Student: The target is a U2A'/phosphoprotein 32 family A C-terminal domain-containing protein from Eumetazoa: MVKLSAELIEQAAQYTNPVRDRELDLRGYKIPVLENLGATLDQFDTIDFSDNEVRKLDGFPLLKRLKTLLMNNNRICRIGENLEQSLPSLTELILTSNNIQELGDLDPLASVKTLTLLSLLRNPVTNKKHYRLYVINKIPQIRVLDFQKLYTLTTHSKRVRALAFSRHHS

The starting binder is a nanobody, numbered sequentially along its chain: QVQLVESGGGLVQAGGSLRLSCAASGSDANFNAMGWYRQAPGKQRDFLAVINILGETKYADSVKGRFTISRDNAKNTAYLQMNSLKVEDTAVYYCAAGPTFNLRPEYWGQGTQVTVSS

Co-folded model of the target and the binder:
């Protein structure tokens, strides 16, 4: 296991792409906990944490610039509350190959109003009954789920919300 | 396994146009981003354009206004329309794909030669 220290953040590969986006590469360090991210100095549009051992998507300071977060191949089972307060510009969240198990574990993402793209491919939660309907109803701002575009369906959307609501019987 | 296959390259006169295609195939051919790069002999591989699944695009300054990237999500295919071609556009053109707009694509095609003659 490797601590996500300020030194590691400062030494990690970073680059500017041709369209002026800044990216930080923190892939493959066996990082277990997100911490010390103030050391990024809020200078990145994208941070790639893929191929680590992170269990909780939390521990962020205020990162106003961050739009894209890659978390492929981690162990995430919990999403932090109030993520929108730390990441007010978060637009794309890639959680492919993680350990999110229950539909309710996604509820904190409902308040992330800027979120347009979400991948949960190869998480246990995708095998739950009515998974896509739950996400569409709970997190309606998403336009792409699991790399499939969500189309606007005026009449169908009303029926879909009604079906999702009825599954929550008392 | 994912494969990217470019087509549409060839010989064209300066001032002309070409349209390149990149077909993605395989069981995991669902990419957020598809893009184009090129490499002239003795030079490094240069970014040209990228498009995401929502149709948003970014271009390198050297080709903005002359090249247009598009995609057909149903076919998992990206296109590069190249207009007003110049001799300096001569290169091998590569398709690339990955999860974001970053410049570290996960997959590359084999390339297609574009030659612009005077």
């Amino acid at each position: 296991m490797v601590k996500l220290s300020a030194e590691l953040i400062e030494q990690a590969a970073q680059y500017t792409n041709p369209v002026r986006d800044r990216e930080l590469d923190l892939r493959g360090y066996k990082i277990p906990v997100l911490e010390n991210l103030g050391a990024t100095l809020d200078q990145f549009d994208t941070i790639d944490f893929s191929d680590n051992e992170v269990r909780k998507l939390d521990g962020f300071p205020l990162l106003k610039r961050l739009k894209t977060l890659l978390m492929n191949n981690n162990r995430i089972c919990r999403i932090g509350e109030n993520l929108e307060q730390s990441l007010p510009s978060l637009t794309e969240l890639i959680l492919t190959s993680n350990n999110i198990q229950e539909l309710g574990d996604l509820d904190p993402l409902a308040s992330v109003k800027t979120l347009t793209l979400l991948s949960l491919l190869r998480n246990p939660v995708t095998n739950k009954k009515h998974y896509r309907l739950y996400v569409i109803n709970k997190i309606p701002q998403i336009r792409v789920l699991d790399f499939q575009k969500l189309y606007t369906l005026t009449t169908h959307s009303k029926r879909v919300r009604a079906l999702a609501f009825s599954r929550h019987h008392s | 396994q994912v494969q990217l296959v470019e087509s549409g390259g060839g010989l064209v006169q300066a001032g002309g146009s070409l349209r390149l295609s990149c077909a993605a195939s395989g069981s995991d051919a669902n990419f957020n981003a598809m893009g184009w790069y090129r490499q002239a002999p003795g030079k490094q591989r240069d970014f040209l354009a990228v498009i995401n699944i929502l149709g948003e695009t970014k271009y390198a300054d050297s080709v903005k206004g002359r090249f247009t990237i598009s995609r057909d999500n149903a076919k998992n295919t990206a296109y590069l329309q190249m207009n007003s071609l110049k001799v300096e556009d001569t290169a091998v053109y590569y398709c690339a794909a990955g999860p974001t707009f970053n410049l570290r694509p996960e997959y590359w095609g084999q390339g297609t030669q574009v030659t612009v003659s005077s």

Tutor: All structures and binding outcomes here are computed rather than measured.

Student: The first design pairs Phe31Lys in CDR1 with Lys58Pro in CDR2. Phe31 grazes target Phe147, while Lys58 rests against target Val19 and forms a salt bridge with Asp21. Does the modelled complex tighten or loosen?

Tutor: It loosens greatly, leaving no reliable pose. Proline cannot keep the salt bridge and may distort the backbone, but either substitution could be responsible. The starting design remains the baseline.

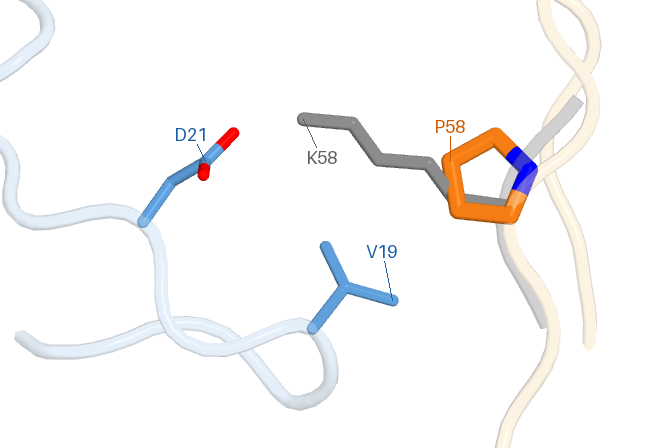
Lys58Pro is overlaid on the earlier pose near target Val19 and Asp21, with the old side chain gray, the new one orange and target residues blue. Dashes in these pictures mark polar contacts in a single prediction; the text counts only contacts that most of the models share.

Student: In CDR3, Pro99 touches target Leu70, and Phe101 has no steady partner. How does Pro99Tyr with Phe101Leu stack up against the baseline?

Tutor: Ahead in predicted binding, so both carry forward. Tyr99 lies against target Ile94 and Phe147, Leu101 brushes target Val19 and Glu92, and binder Ile53 gains contact with target Lys149. The tyrosine ring may cover that hydrophobic patch better, though the substitutions' effects can't be separated.

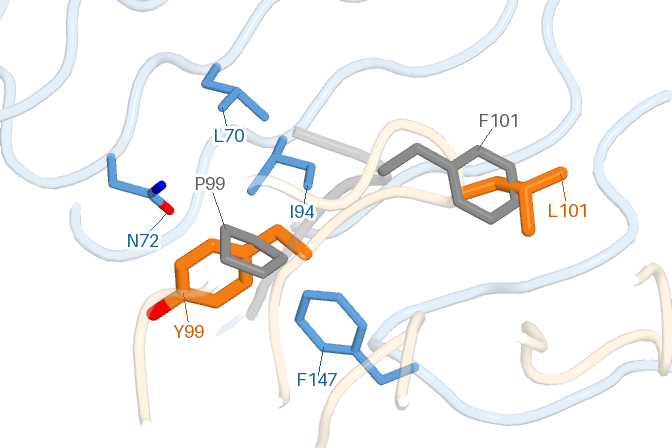
Pro99Tyr and Phe101Leu are shown with target Leu70, Asn72, Ile94 and Phe147.

Student: Asn30 in CDR1 touches target Phe147, and Leu54 in CDR2 nestles against target Arg143, Val144 and Lys149. Is Asn30Leu with Leu54Val a good or bad idea?

Tutor: A bad one: predicted binding drops sharply, and the nanobody's placement becomes uncertain. Valine may be too short to replace leucine, or position 30 may need its polar amide.

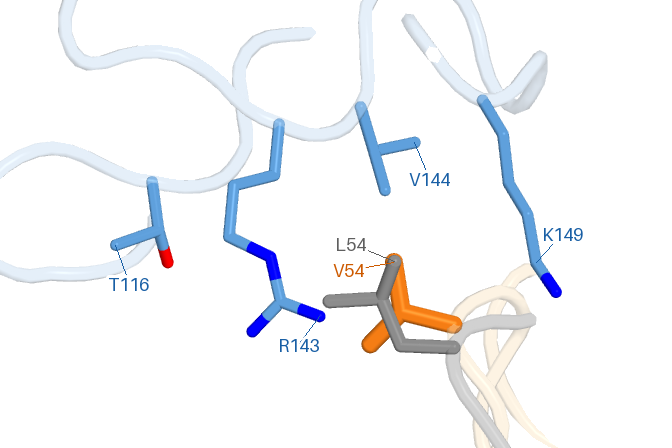
Leu54Val is shown with target Arg143, Val144 and Lys149.

Student: Leu54Trp changes that same leucine, together with Arg104Tyr in CDR3. Arg104 hydrogen-bonds to target Tyr15 and forms salt bridges with Asp25 and Asp48, close to the target's like-charged Arg27. Is this an improvement?

Tutor: No, it's a large predicted step backward, without a trustworthy pose. Tyrosine lacks the charge for those salt bridges, and tryptophan may crowd the leucine's site.

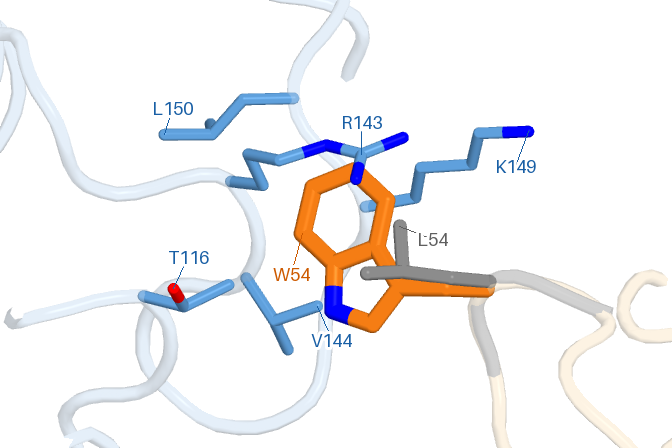
Leu54Trp is overlaid on the earlier pose beside target Arg143, Val144 and Lys149.

Student: Asn32 in CDR1 sits against target Leu117 and Phe147. Does Asn32Trp, with Arg104His replacing the salt-bridging arginine, tighten or loosen the modelled complex?

Tutor: It loosens it severely, and no clear arrangement emerges. Histidine is shorter and mostly neutral, so it probably serves the target's acids poorly, while tryptophan may be too bulky at 32.

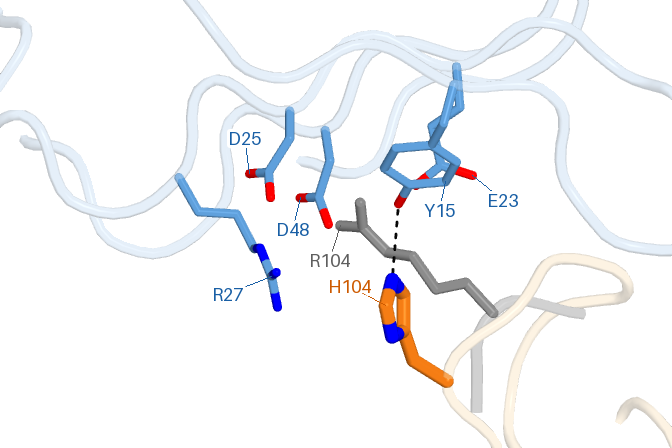
Arg104His is shown with target Tyr15, Glu23, Asp25, Arg27 and Asp48.

Student: In CDR2, Ile53 touches target Val144, Phe147 and Lys149, and Lys58 touches target Val19. How does Ile53Trp with Lys58Glu compare with the baseline?

Tutor: Far behind in the prediction, with no dependable contacts to inspect. Tryptophan might overfill the isoleucine's space, and glutamate might be repelled by target Asp21.

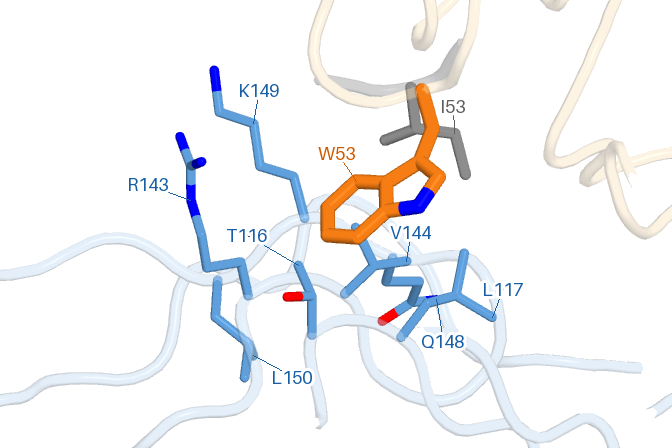
Ile53Trp is overlaid on the earlier pose near target Leu117, Val144 and Lys149.

Student: Leu54Glu with Arg104Val again replaces the leucine beside target Val144 and the arginine bridging to target Asp25 and Asp48. Good or bad for binding?

Tutor: Bad; expected affinity falls steeply, and no convincing pose appears. Neither substitution is isolated, but the designs so far suggest that 54 prefers leucine's nonpolar shape and 104 a long, positive side chain.

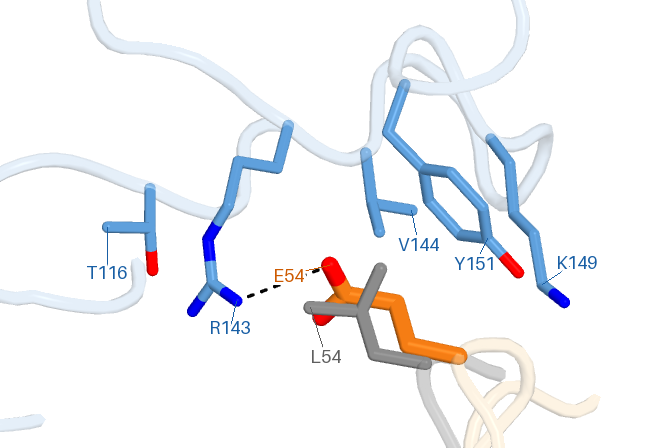
Leu54Glu is shown with target Arg143, Val144 and Lys149.

Student: In CDR3, Thr100 touches target Thr68 and Glu92. Asn102 hydrogen-bonds to target Asp21 and Thr46, with a backbone bond to Asn17. Is Thr100Ser with Asn102Gly an improvement?

Tutor: Yes, a predicted improvement, and the new baseline. Ser100 only skims the threonine's partners, and Gly102 keeps just the backbone bond. These reduced contacts don't explain the gain; perhaps smaller residues let the loop settle with less strain.

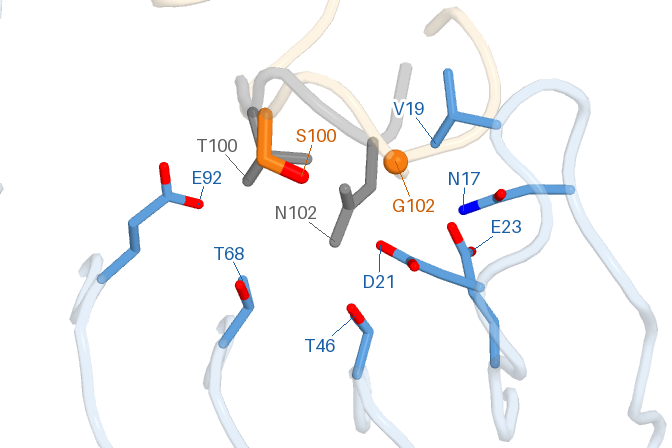
Thr100Ser and Asn102Gly are shown with target Asn17, Asp21, Thr46, Thr68 and Glu92.

Student: Between them, Leu101 only grazes target Val19. Does Leu101Trp alone tighten or loosen the modelled complex?

Tutor: It tightens it and joins the baseline. Trp101 presses against target Val19 and makes a backbone hydrogen bond to Glu92, while binder Ser100 reaches target Leu70. In exchange, binder Tyr99 loses its packing, Gly102 loses its backbone bond, and Lys58 nears the target's like-charged Arg20. The broad ring probably seats the loop well enough to outweigh those costs.

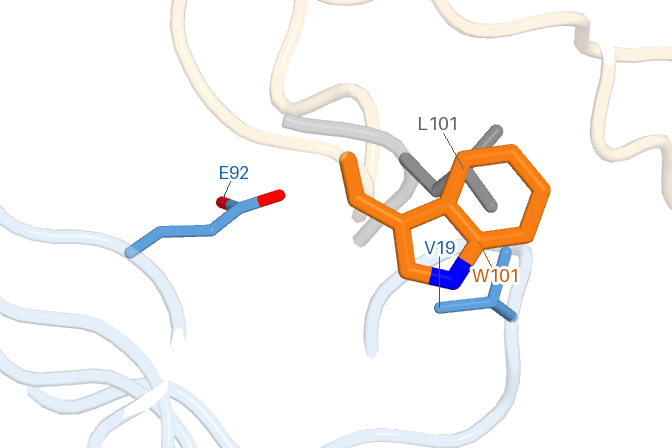
Leu101Trp is shown with target Val19 and Glu92.

Student: Met34 in CDR1 has no steady contact with the target. Where does Met34Lys stand against the baseline?

Tutor: Behind it in predicted binding. Lys34 finds no partner either; binder Tyr99 regains target Phe147, while binder Ile53 loses target Lys149. This position usually points into a nanobody's core, where a charge could unsettle the loops.

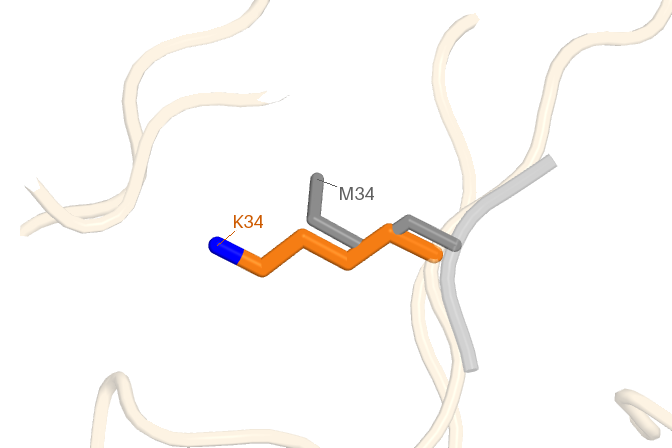
Met34Lys is shown with no target residue close enough to draw.

Student: Phe31 still brushes target Phe147, and Gly98 in CDR3 has no steady partner. Is Phe31Ile with Gly98Ser a good or bad idea?

Tutor: A bad one, as computed binding drops. Their own contacts are unchanged, but binder Trp101 loses its bond to target Glu92, and binder Ile53 loses target Lys149. That suggests an indirect effect on loop shape.

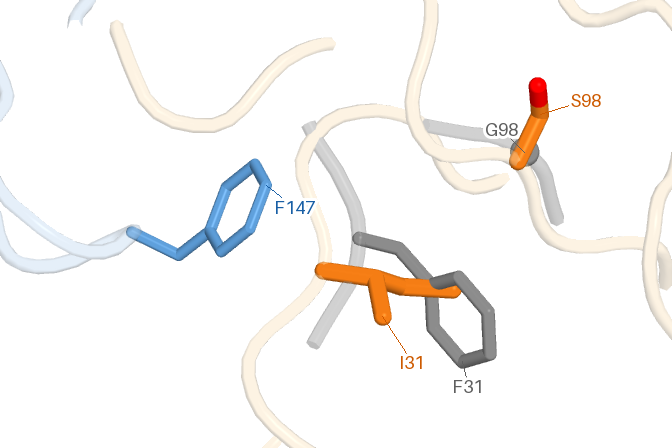
Phe31Ile and Gly98Ser are shown with target Phe147.

Student: Ala29 in CDR1 makes no lasting contact, whereas Trp101 engages target Val19 and Glu92. Does Ala29Ser with Trp101Leu improve on the baseline?

Tutor: No, it's a big step backward in the model. Ser29 has no partner, and Leu101 merely grazes target Val19, without the backbone bond. Binder Tyr99 regains hydrophobic packing, while Asn32 and Ser100 lose some. Given tryptophan's earlier gain alone, its removal probably matters, though Ser29 may contribute.

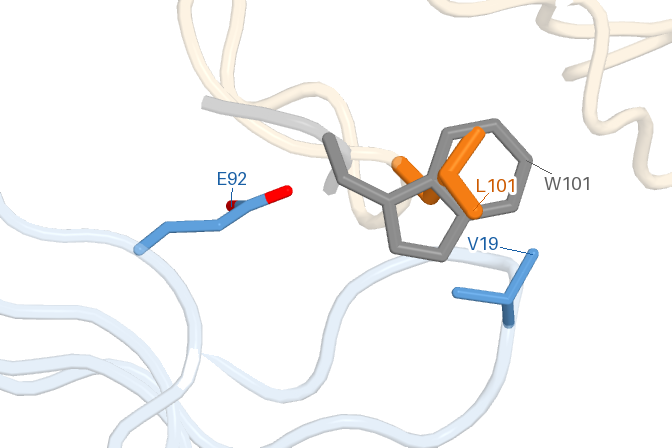
Trp101Leu is shown with target Val19 and Glu92.

Student: Now Ala29Ser comes with Glu106Ala in CDR3, where Glu106 lies near the target's like-charged Asp48. Is the modelled complex tighter or looser?

Tutor: Looser. Neither new residue contacts the target steadily, and removing an apparent repulsion ought to help, so the contacts don't explain this. Either substitution might disturb its loop.

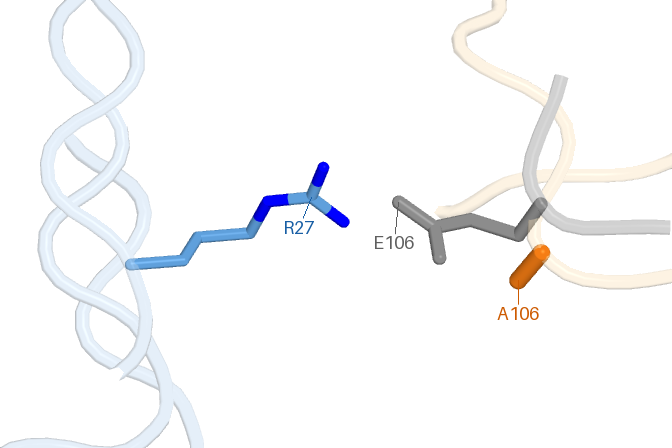
Glu106Ala is shown with target Arg27.

Student: Ile53 rests on target Val144, Phe147 and Lys149. Arg104 now bridges to target Glu23 and Asp48, hydrogen-bonds to Tyr15 and lies against Arg27. How does Ile53Thr with Arg104Ser stack up?

Tutor: Far behind on predicted binding. Thr53 keeps only target Val144. Ser104 hydrogen-bonds to target Tyr15 and Glu23, but the salt bridges are gone. Lost hydrophobic coverage and lost charge pairing are both plausible causes.

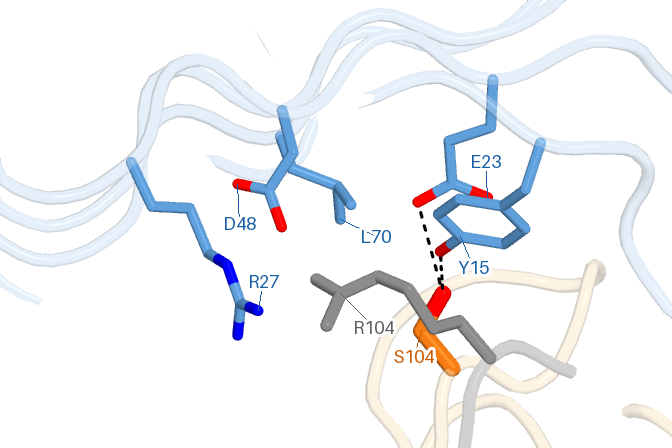
Arg104Ser is shown with target Tyr15, Glu23, Arg27 and Asp48.

Student: Asn32 hydrogen-bonds to target Glu92 while touching Leu117 and Phe147. Is Asn32Val alone good or bad for binding?

Tutor: Bad; predicted affinity falls a long way. Val32 keeps the packing but loses the hydrogen bond, and binder Asn30 and Ile53 slip away from target Leu121 and Lys149, respectively. The amide probably helps align this part of the interface.

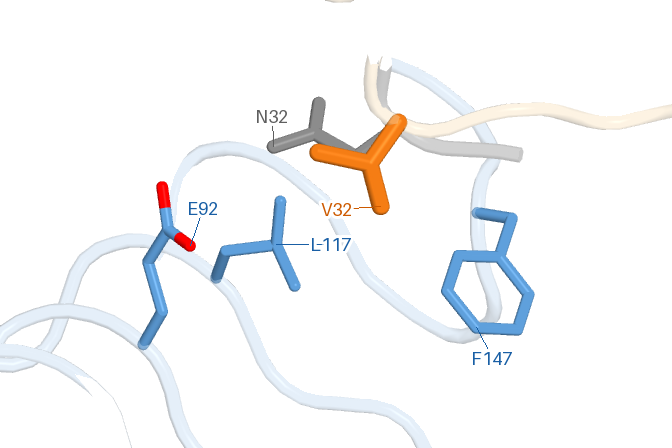
Asn32Val is shown with target Glu92, Leu117 and Phe147.

Student: Which design is best overall?

Tutor: The one carrying Pro99Tyr, Thr100Ser, Phe101Trp and Asn102Gly, predicted to bind far better than the start: QVQLVESGGGLVQAGGSLRLSCAASGSDANFNAMGWYRQAPGKQRDFLAVINILGETKYADSVKGRFTISRDNAKNTAYLQMNSLKVEDTAVYYCAAGYSWGLRPEYWGQGTQVTVSS

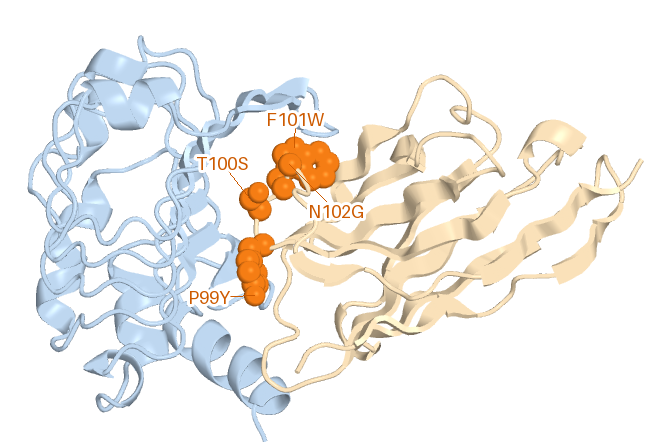
The final complex shows the target in pale blue and the binder in pale orange, with side chains that differ from the start as orange spheres.

Student: So what does this target want from a binder?

Tutor: Most clearly, the predictions favor tryptophan at 101 against target Val19, and asparagine at 32 bonding to target Glu92. Paired substitutions also suggest arginine at 104 for target Tyr15, Glu23 and Asp48, medium aliphatic side chains at 53 and 54 around target Val144, and small residues at 100 and 102. Tyr99 is retained, but its contribution is uncertain.

The modelled interface also joins binder Asp28 to target Arg122, binder Asn30 to target Leu121 and Phe147, binder framework Phe47 to target Pro18, and binder Lys58 to target Val19.

On the binder, the predictions argue against removing Arg104's charge, changing the size or polarity of Ile53 and Leu54, making position 32 hydrophobic, or putting lysine at 34. Even residues with little target contact deserve care, since they may hold the loops in shape.